The target was a putative transcriptional regulator of the ModE family, from bacteria.

Target sequence: MRAVKSRVWIEEDGQVFLGYGRVELLKNIEKTQSISAAAKAMNMSYKKAWSLINSMNTLSDTPLVITNTGGKSGGGTVLTAYGKSMIAEFEKLNTACETFLDEKYEDLKEA

Starting binder sequence: STMTLDELEDLLDRLETAVENGELTLDQAAQMGMDGVGAAIAGSTDSDEFDAELERRMDRFERFLRRERNQ

A model of the two together, with the target as the first chain:
């Protein structure tokens, strides 16, 4: 079956800020609370994972990932509330894009 | 600035000792460790050996921080 596909990413000042891979890394950070474990889960080097996290944190006024040492709920490497909201916003944007393209492709098939 | 992996390992060992002695908080040690990773990466050449050695050292450091937090 023929289908339309897309790939979206968000840039800040001409640099990639969020995309599928970066969002997957953030989700693995949330799950494992460890850069090392998240990198292993994605078959990615620690150096690459650290560099992606550093890039996202540097491109934003508010960090997406921090080391949380003080809370009762456990610590380690965690997402900030902003980091969690950016994942949600990225996924919402991606779904909207896919839906729009699916609708337009159906229109072409009807023409 | 930059540092080598051997210098990073020395830094991490010193940070762990300082936390155990009450000379640094976990937040301070964690931030200094992350700064050290940045310096080591900035000075590195791409190699599988560098990546593997960095990962090993940081996995150990992350486990230390988690263990101390649970105390």
């Amino acid at each position: 079956m023929r289908a339309v596909k897309s790939r979206v990413w968000i840039e800040e000042d001409g640099q990639v800020f969020l995309g599928y891979g970066r969002v997957e890394l953030l989700k693995n950070i949330e799950k494992t609370q460890s850069i090392s474990a998240a990198a292993k889960a994605m078959n990615m080097s620690y150096k690459k994972a650290w560099s992606l996290i550093n890039s996202m944190n540097t491109l934003s006024d508010t960090p997406l990932v921090i080391t949380n040492t003080g809370g009762k709920s456990g610590g380690g490497t965690v997402l900030t509330a902003y980091g969690k909201s950016m994942i949600a916003e990225f996924e919402k944007l991606n779904t909207a894009c896919e839906t729009f393209l699916d609708e337009k492709y159906e229109d072409l098939k009807e023409a | 600035s930059t540092m080598t992996l051997d210098e990073l390992e020395d830094l991490l060992d010193r940070l762990e000792t300082a936390v155990e002695n009450g000379e640094l908080t976990l937040d301070q040690a964690a931030q200094m460790g992350m700064d050290g990773v940045g310096a080591a990466i900035a000075g590195s050449t791409d190699s599988d050996e560098f990546d593997a050695e960095l990962e090993r050292r940081m996995d150990r450091f992350e486990r230390f921080l988690r263990r101390e937090r649970n105390q």

Every structure and binding outcome described here was computed, and none was measured.

The first step changed the binder's glutamate 62 to tyrosine, and against the starting design this variant was predicted to bind far more weakly. From helix 3, Glu62 had hydrogen-bonded to target Ser34 and to the backbone of target Ile35 and Ser36. The variant could not be placed reliably on the target. A carboxylate suits the exposed backbone amides at the start of a helix, and a bulky neutral ring was probably a poor replacement.

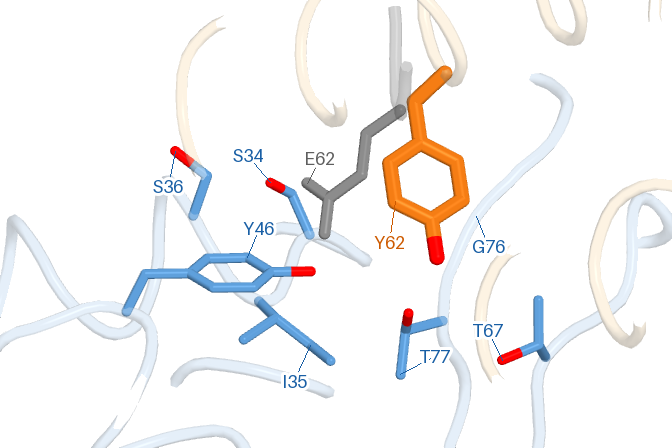
Glutamate 62 to tyrosine, with the old side chain in gray, the new one in orange, and target residues including Ser34, Ile35 and Ser36 in blue. Only one of the repeated predictions is pictured each time, with dashes for its possible hydrogen bonds; some don't hold up in repeat predictions, and the text doesn't count them.

For methionine 34 to isoleucine, in helix 2, the model expected binding to rise. Met34 had only grazed target Ile35, Tyr46 and Trp50, whereas Ile34 packed against Trp50 and hydrogen-bonded to it through its own backbone. Binder Ala30 also gained contact with target Gly75, and binder Gln31 a hydrogen bond to target Thr67, although binder Ser44 lost its bond to target Lys47. The stiffer, branched side chain may have seated the helix better. This variant became the best design so far.

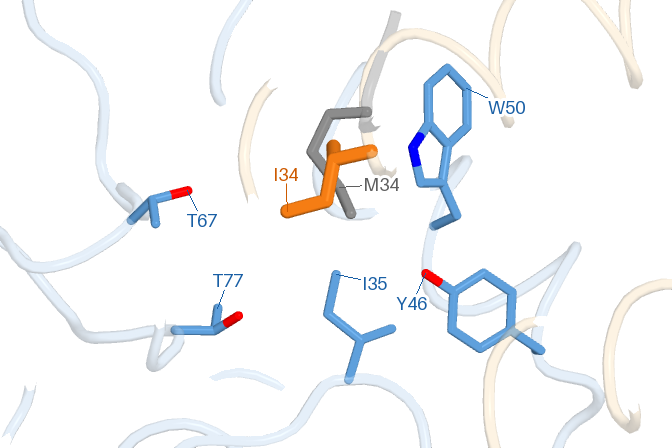
Methionine 34 to isoleucine, beside target Ile35, Tyr46 and Trp50.

What phenylalanine 50 to isoleucine did was sharply reduce predicted binding. Phe50, in helix 3, had rested against target Lys47, and without it no dependable binding position emerged. A flat ring may cover the long lysine side chain better than a smaller, branched group can.

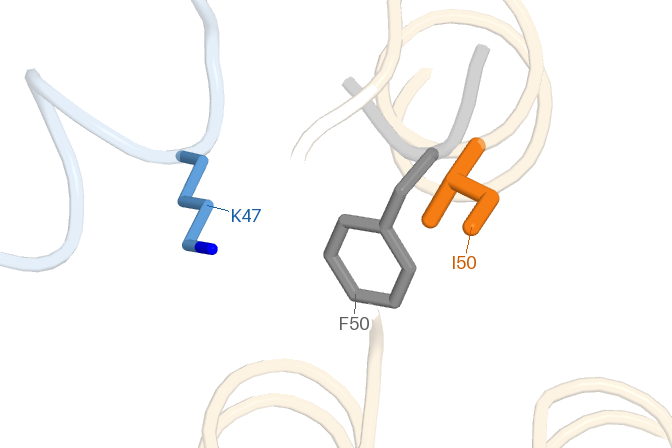
Phenylalanine 50 to isoleucine, next to target Lys47.

The next step combined leucine 26 to glycine with valine 37 to tyrosine, and compared with the best design so far, the variant was predicted to bind much more weakly. In helix 2, Leu26 had brushed target Gly74 and Gly75, while Val37 had packed against target Tyr46 and Trp50. The new complex was too uncertain to interpret. Glycine could have loosened the helix and tyrosine could have crowded the target's rings, but their effects were not separated.

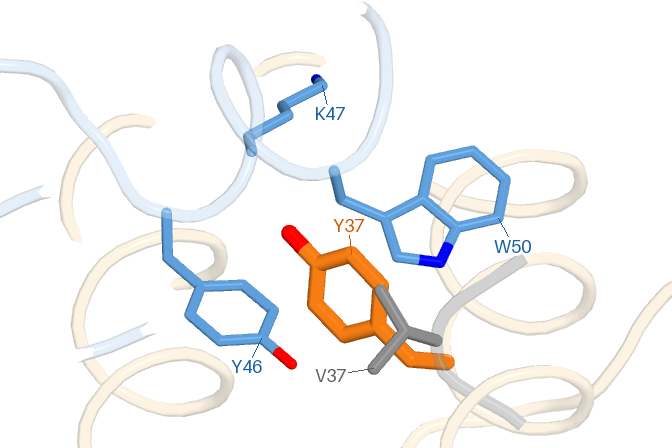
Valine 37 to tyrosine, with target Tyr46, Lys47 and Trp50.

For glycine 38 to phenylalanine, binding was expected to fall steeply. Gly38, in helix 2, had lain just within reach of target Trp50, and the variant had no trustworthy placement. There was probably too little room at this position for a large side chain.

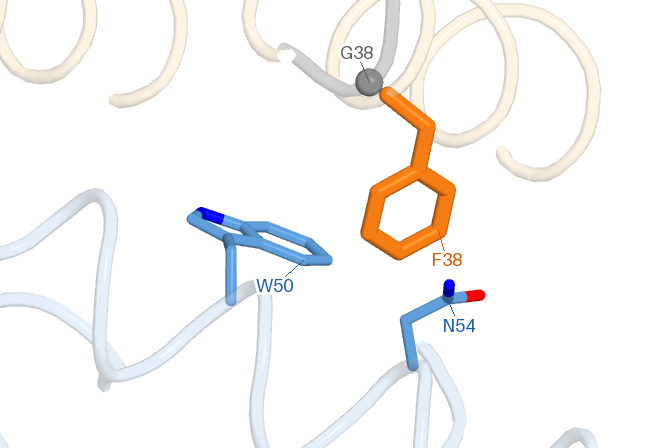
Glycine 38 to phenylalanine, near target Trp50 and Asn54.

Changing serine 44 to asparagine, in the loop between helices 2 and 3, greatly reduced modelled binding. Ser44 had made marginal contact with target Lys47, and Asn44 had no consistent partner. Binder Asp27 gained hydrogen bonds to the backbone of target Thr69 and Gly70, while binder Ala30 and Arg69 lost contact with target Gly75 and Ser73, respectively. These mixed changes did not explain so large a drop.

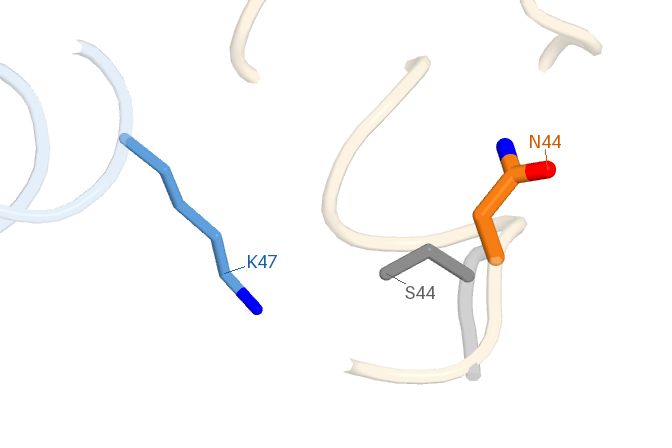
Serine 44 to asparagine, shown with target Lys47.

Against the best design so far, the aspartate 51 to serine variant was predicted to bind far more weakly. Asp51, in helix 3, had lain against target Lys47, and the serine variant yielded no reliable complex. The loss of a negative charge beside that lysine was a plausible cause.

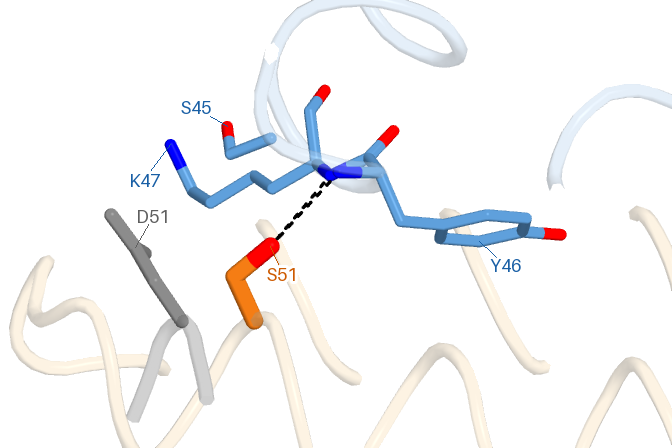
Aspartate 51 to serine, beside target Ser45, Tyr46 and Lys47.

For arginine 69 to aspartate, near the end of helix 3, the model expected a large fall in binding. Arg69 had packed against Ser73 and Gly74 in a target loop, whereas Asp69 made no lasting contact. The binder shifted, and its Gln31 lost the hydrogen bond to target Thr67. The short acidic side chain probably could not span the distance to the loop.

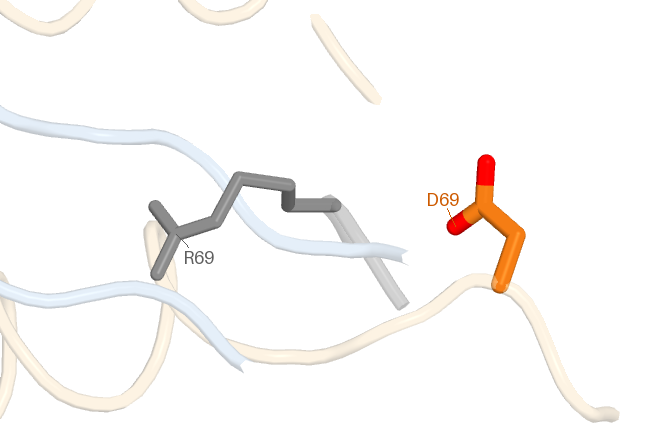
Arginine 69 to aspartate, with the old binder overlaid on the new pose and no target residue near enough to be drawn.

What glutamate 62 to methionine did was cut predicted binding severely. The hydrogen bonds to target Ser34 and the Ser36 backbone gave way to packing against target Trp50 and Thr67, and the binder moved on the surface. Methionine lacks the carboxylate that made those bonds, and its new nonpolar contacts apparently did not compensate.

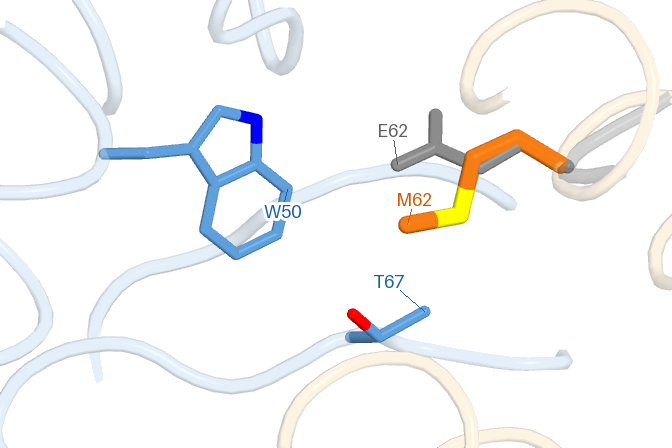
Glutamate 62 to methionine, with target Trp50 and Thr67 and the old binder superimposed on the new pose.

Compared with the best design so far, the aspartate 27 to alanine variant was predicted to bind more tightly. This helix 2 position packed against target Thr69 both before and after, so the contacts offered no explanation. Alanine may have stabilized the helix or avoided the cost of partly burying a charge. The substitution was carried forward alongside Ile34.

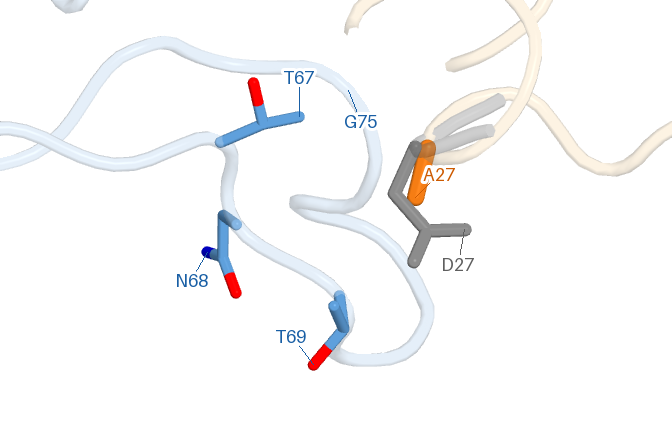
Aspartate 27 to alanine, near target Thr67, Asn68, Thr69 and Gly75.

For glutamate 55 to serine together with glutamate 62 to methionine, binding was expected to fall. Ser55, in helix 3, kept that position's contact with target Tyr46 and added a hydrogen bond to target Ser36. Met62 left target Ser34 and Ser36 for Thr67 and Gly76 as the binder shifted. The new serine bond may have partly offset the loss of Glu62, but Ser55 was not tested alone.

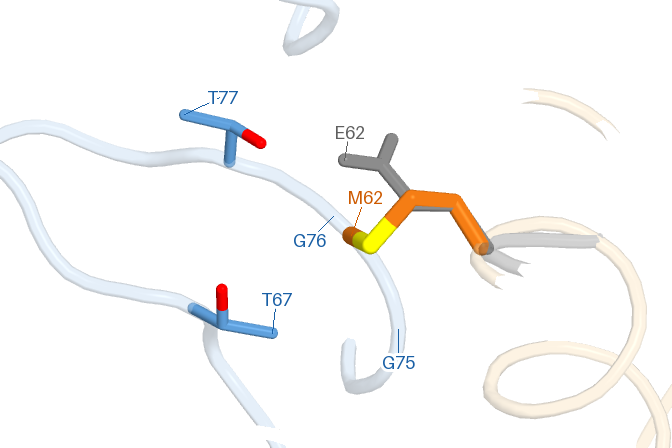
Glutamate 62 to methionine, near target Thr67 and Gly76, with the old binder aligned to the new pose.

Pairing valine 37 to methionine with arginine 69 to threonine strongly reduced computed binding. Val37 had sat against target Tyr46 and Trp50. Arg69, in the best design so far, lay along target Lys72 and Ser73 and hydrogen-bonded to the backbone of target Gly74. The variant could not be positioned with confidence, and either substitution, or both, could have been responsible.

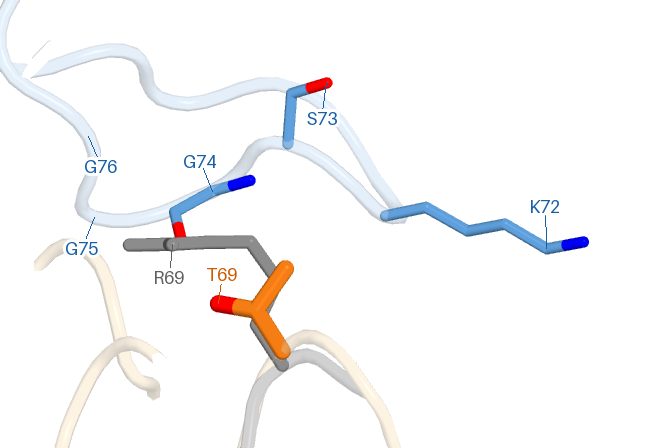
Arginine 69 to threonine, with the variant overlaid on the earlier design's pose beside target Lys72, Ser73 and Gly74.

Set against the best design so far, the arginine 69 to asparagine variant was predicted to bind much more weakly. Asn69 only skimmed target Ser73, Gly74 and Gly75, without arginine's hydrogen bond to the Gly74 backbone, and binder Ala30 lost contact with target Gly75. Since a neutral amide fared badly as well as aspartate, arginine's reach or positive charge seemed to matter, beyond simply avoiding an acid.

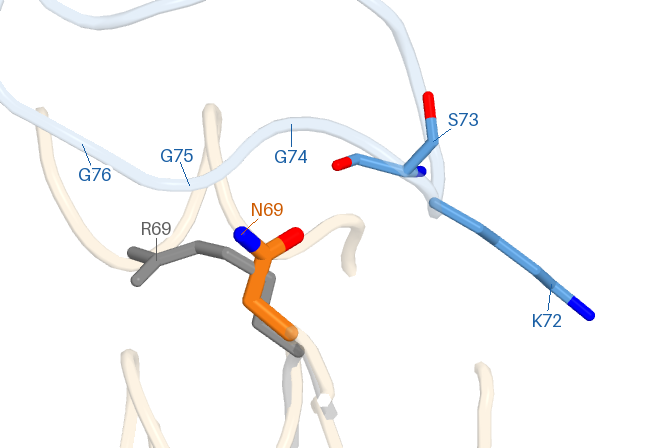
Arginine 69 to asparagine, alongside target Lys72 through Gly76.

For glycine 38 to leucine, the model expected binding to drop sharply. Glycine's light contact with target Trp50 was replaced by packing against target Asn54, and the binder changed position. Its Ala30, Gln31 and Ile34 lost contacts with target Gly75, Thr67 and Ile35, respectively. As with phenylalanine, added bulk probably kept helix 2 from lying close to the target.

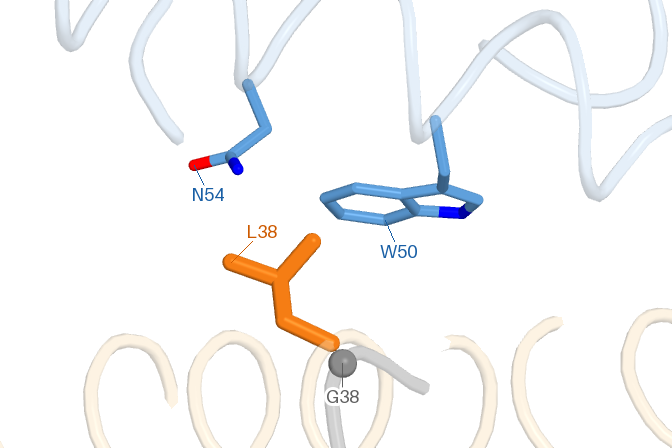
Glycine 38 to leucine, with target Trp50 and Asn54.

What valine 37 to alanine and glutamate 62 to methionine did together was greatly lower predicted binding. Ala37 still touched target Trp50 but no longer reached Tyr46, and in the shifted complex Met62 met target Thr67 instead of Ser34 and Ser36. Met62 had already been very unfavorable alone, so the contribution of alanine remained unclear.

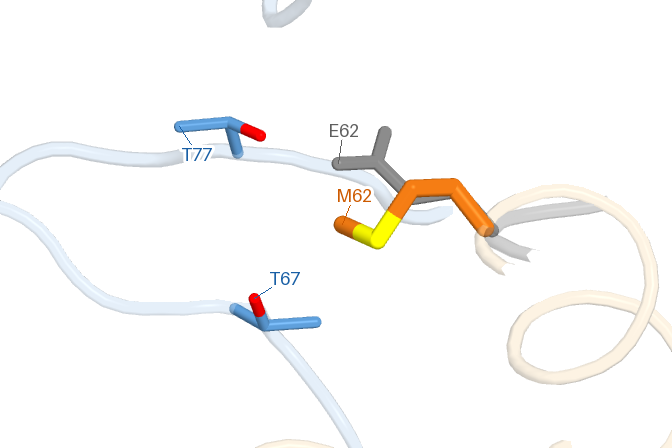
Glutamate 62 to methionine, beside target Thr67 and Thr77, with the old binder placed on the new pose.

Relative to the best design so far, a variant combining isoleucine 34 to valine with leucine 65 to phenylalanine was predicted to bind far more weakly. Val34 lost isoleucine's packing with target Ile35 and its backbone hydrogen bond to target Trp50. In helix 3, Leu65 had had no regular partner, whereas Phe65 met target Thr67 and formed a backbone-to-backbone hydrogen bond with target Gly75. The binder shifted, and its Val37 parted from target Tyr46. Lost bulk at one position or added bulk at the other could have caused the move.

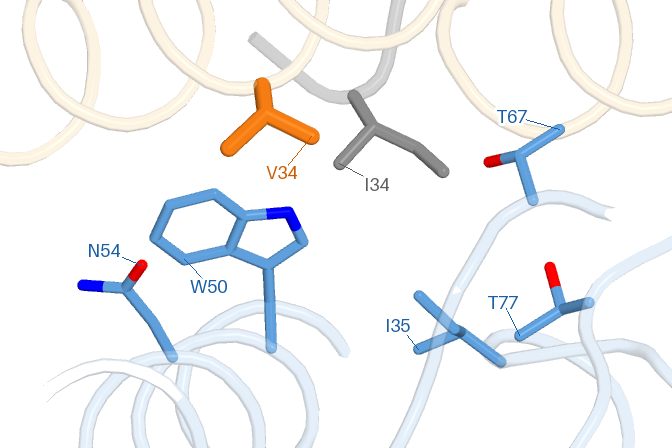
Isoleucine 34 to valine, among target Ile35, Trp50 and Asn54.

For leucine 5 to isoleucine with glutamate 55 to aspartate, the model expected binding to rise. Position 5, in helix 1, made no persistent contact with the target in either form. Glu55 had packed against target Tyr46, and the shorter Asp55 instead hydrogen-bonded to that residue's backbone. The new bond may have helped, as might a change within the binder's fold, but neither substitution was isolated. Both were carried forward.

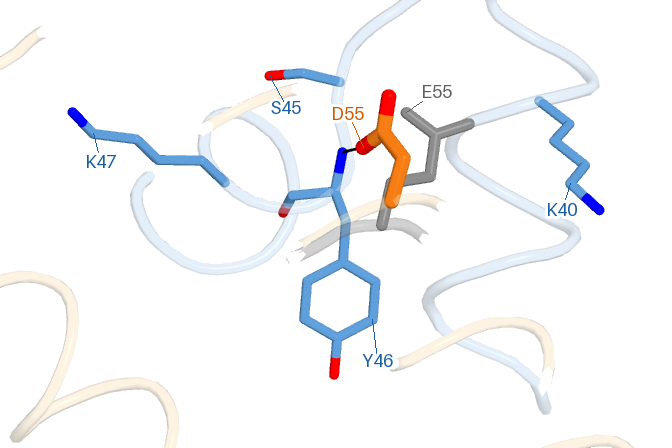
Glutamate 55 to aspartate, with target Lys40, Ser45, Tyr46 and Lys47.

On this updated design, what glutamate 62 to methionine did was sharply reduce predicted binding once more. Glu62 had retained its hydrogen bonds to target Ser34 and the Ser36 backbone, and without it the binder had no well-defined placement. This again suggested that the site depended on the carboxylate.

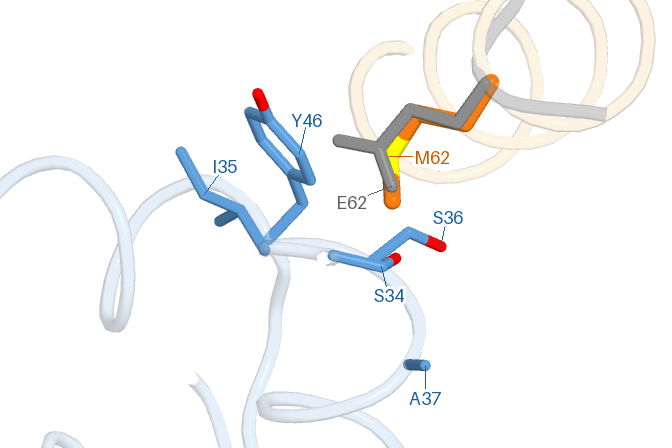
Glutamate 62 to methionine, with the variant superimposed on the earlier design's pose near target Ser34, Ile35 and Ser36.

The best design overall carried leucine 5 to isoleucine, aspartate 27 to alanine, methionine 34 to isoleucine and glutamate 55 to aspartate. It was predicted to bind far better than the starting design, and its interface was modelled with confidence.

Final binder sequence: STMTIDELEDLLDRLETAVENGELTLAQAAQMGIDGVGAAIAGSTDSDEFDAELDRRMDRFERFLRRERNQ

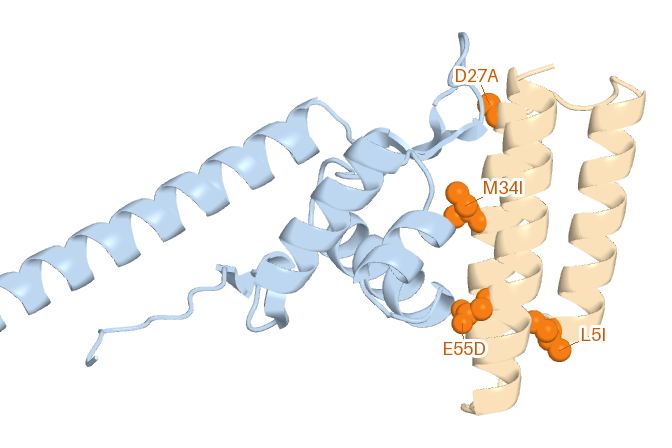
The whole final complex, with the target in pale blue, the binder in pale orange and the side chains that differ from the start as orange spheres.

Overall, the predictions favored a binder that covered target Tyr46, Lys47 and Trp50 with nonpolar side chains, supplied by Val37, Ile41, Phe50, Leu54 and Met58, with isoleucine preferred to methionine at nearby position 34. Acidic binder residues bordered this patch: Asp46 and Asp59 formed salt bridges with target Lys47 and Lys40, respectively, Asp55 bonded to the target Tyr46 backbone, and Glu62 engaged target Ser34 and Ser36. Along the target stretch from Thr67 to Gly75, the favored binder presented small side chains at Ala27 and Ala30, a hydrogen-bonding Gln31 and a long, positively charged Arg69.

The predictions argued against bulk at binder position 38, shorter side chains at 69 and the loss of glutamate at 62. They also disfavored isoleucine at 50, serine at 51 and asparagine at 44, although each was the only replacement tried there. New contacts did not improve predicted binding when they came with a shift of the binder away from this arrangement.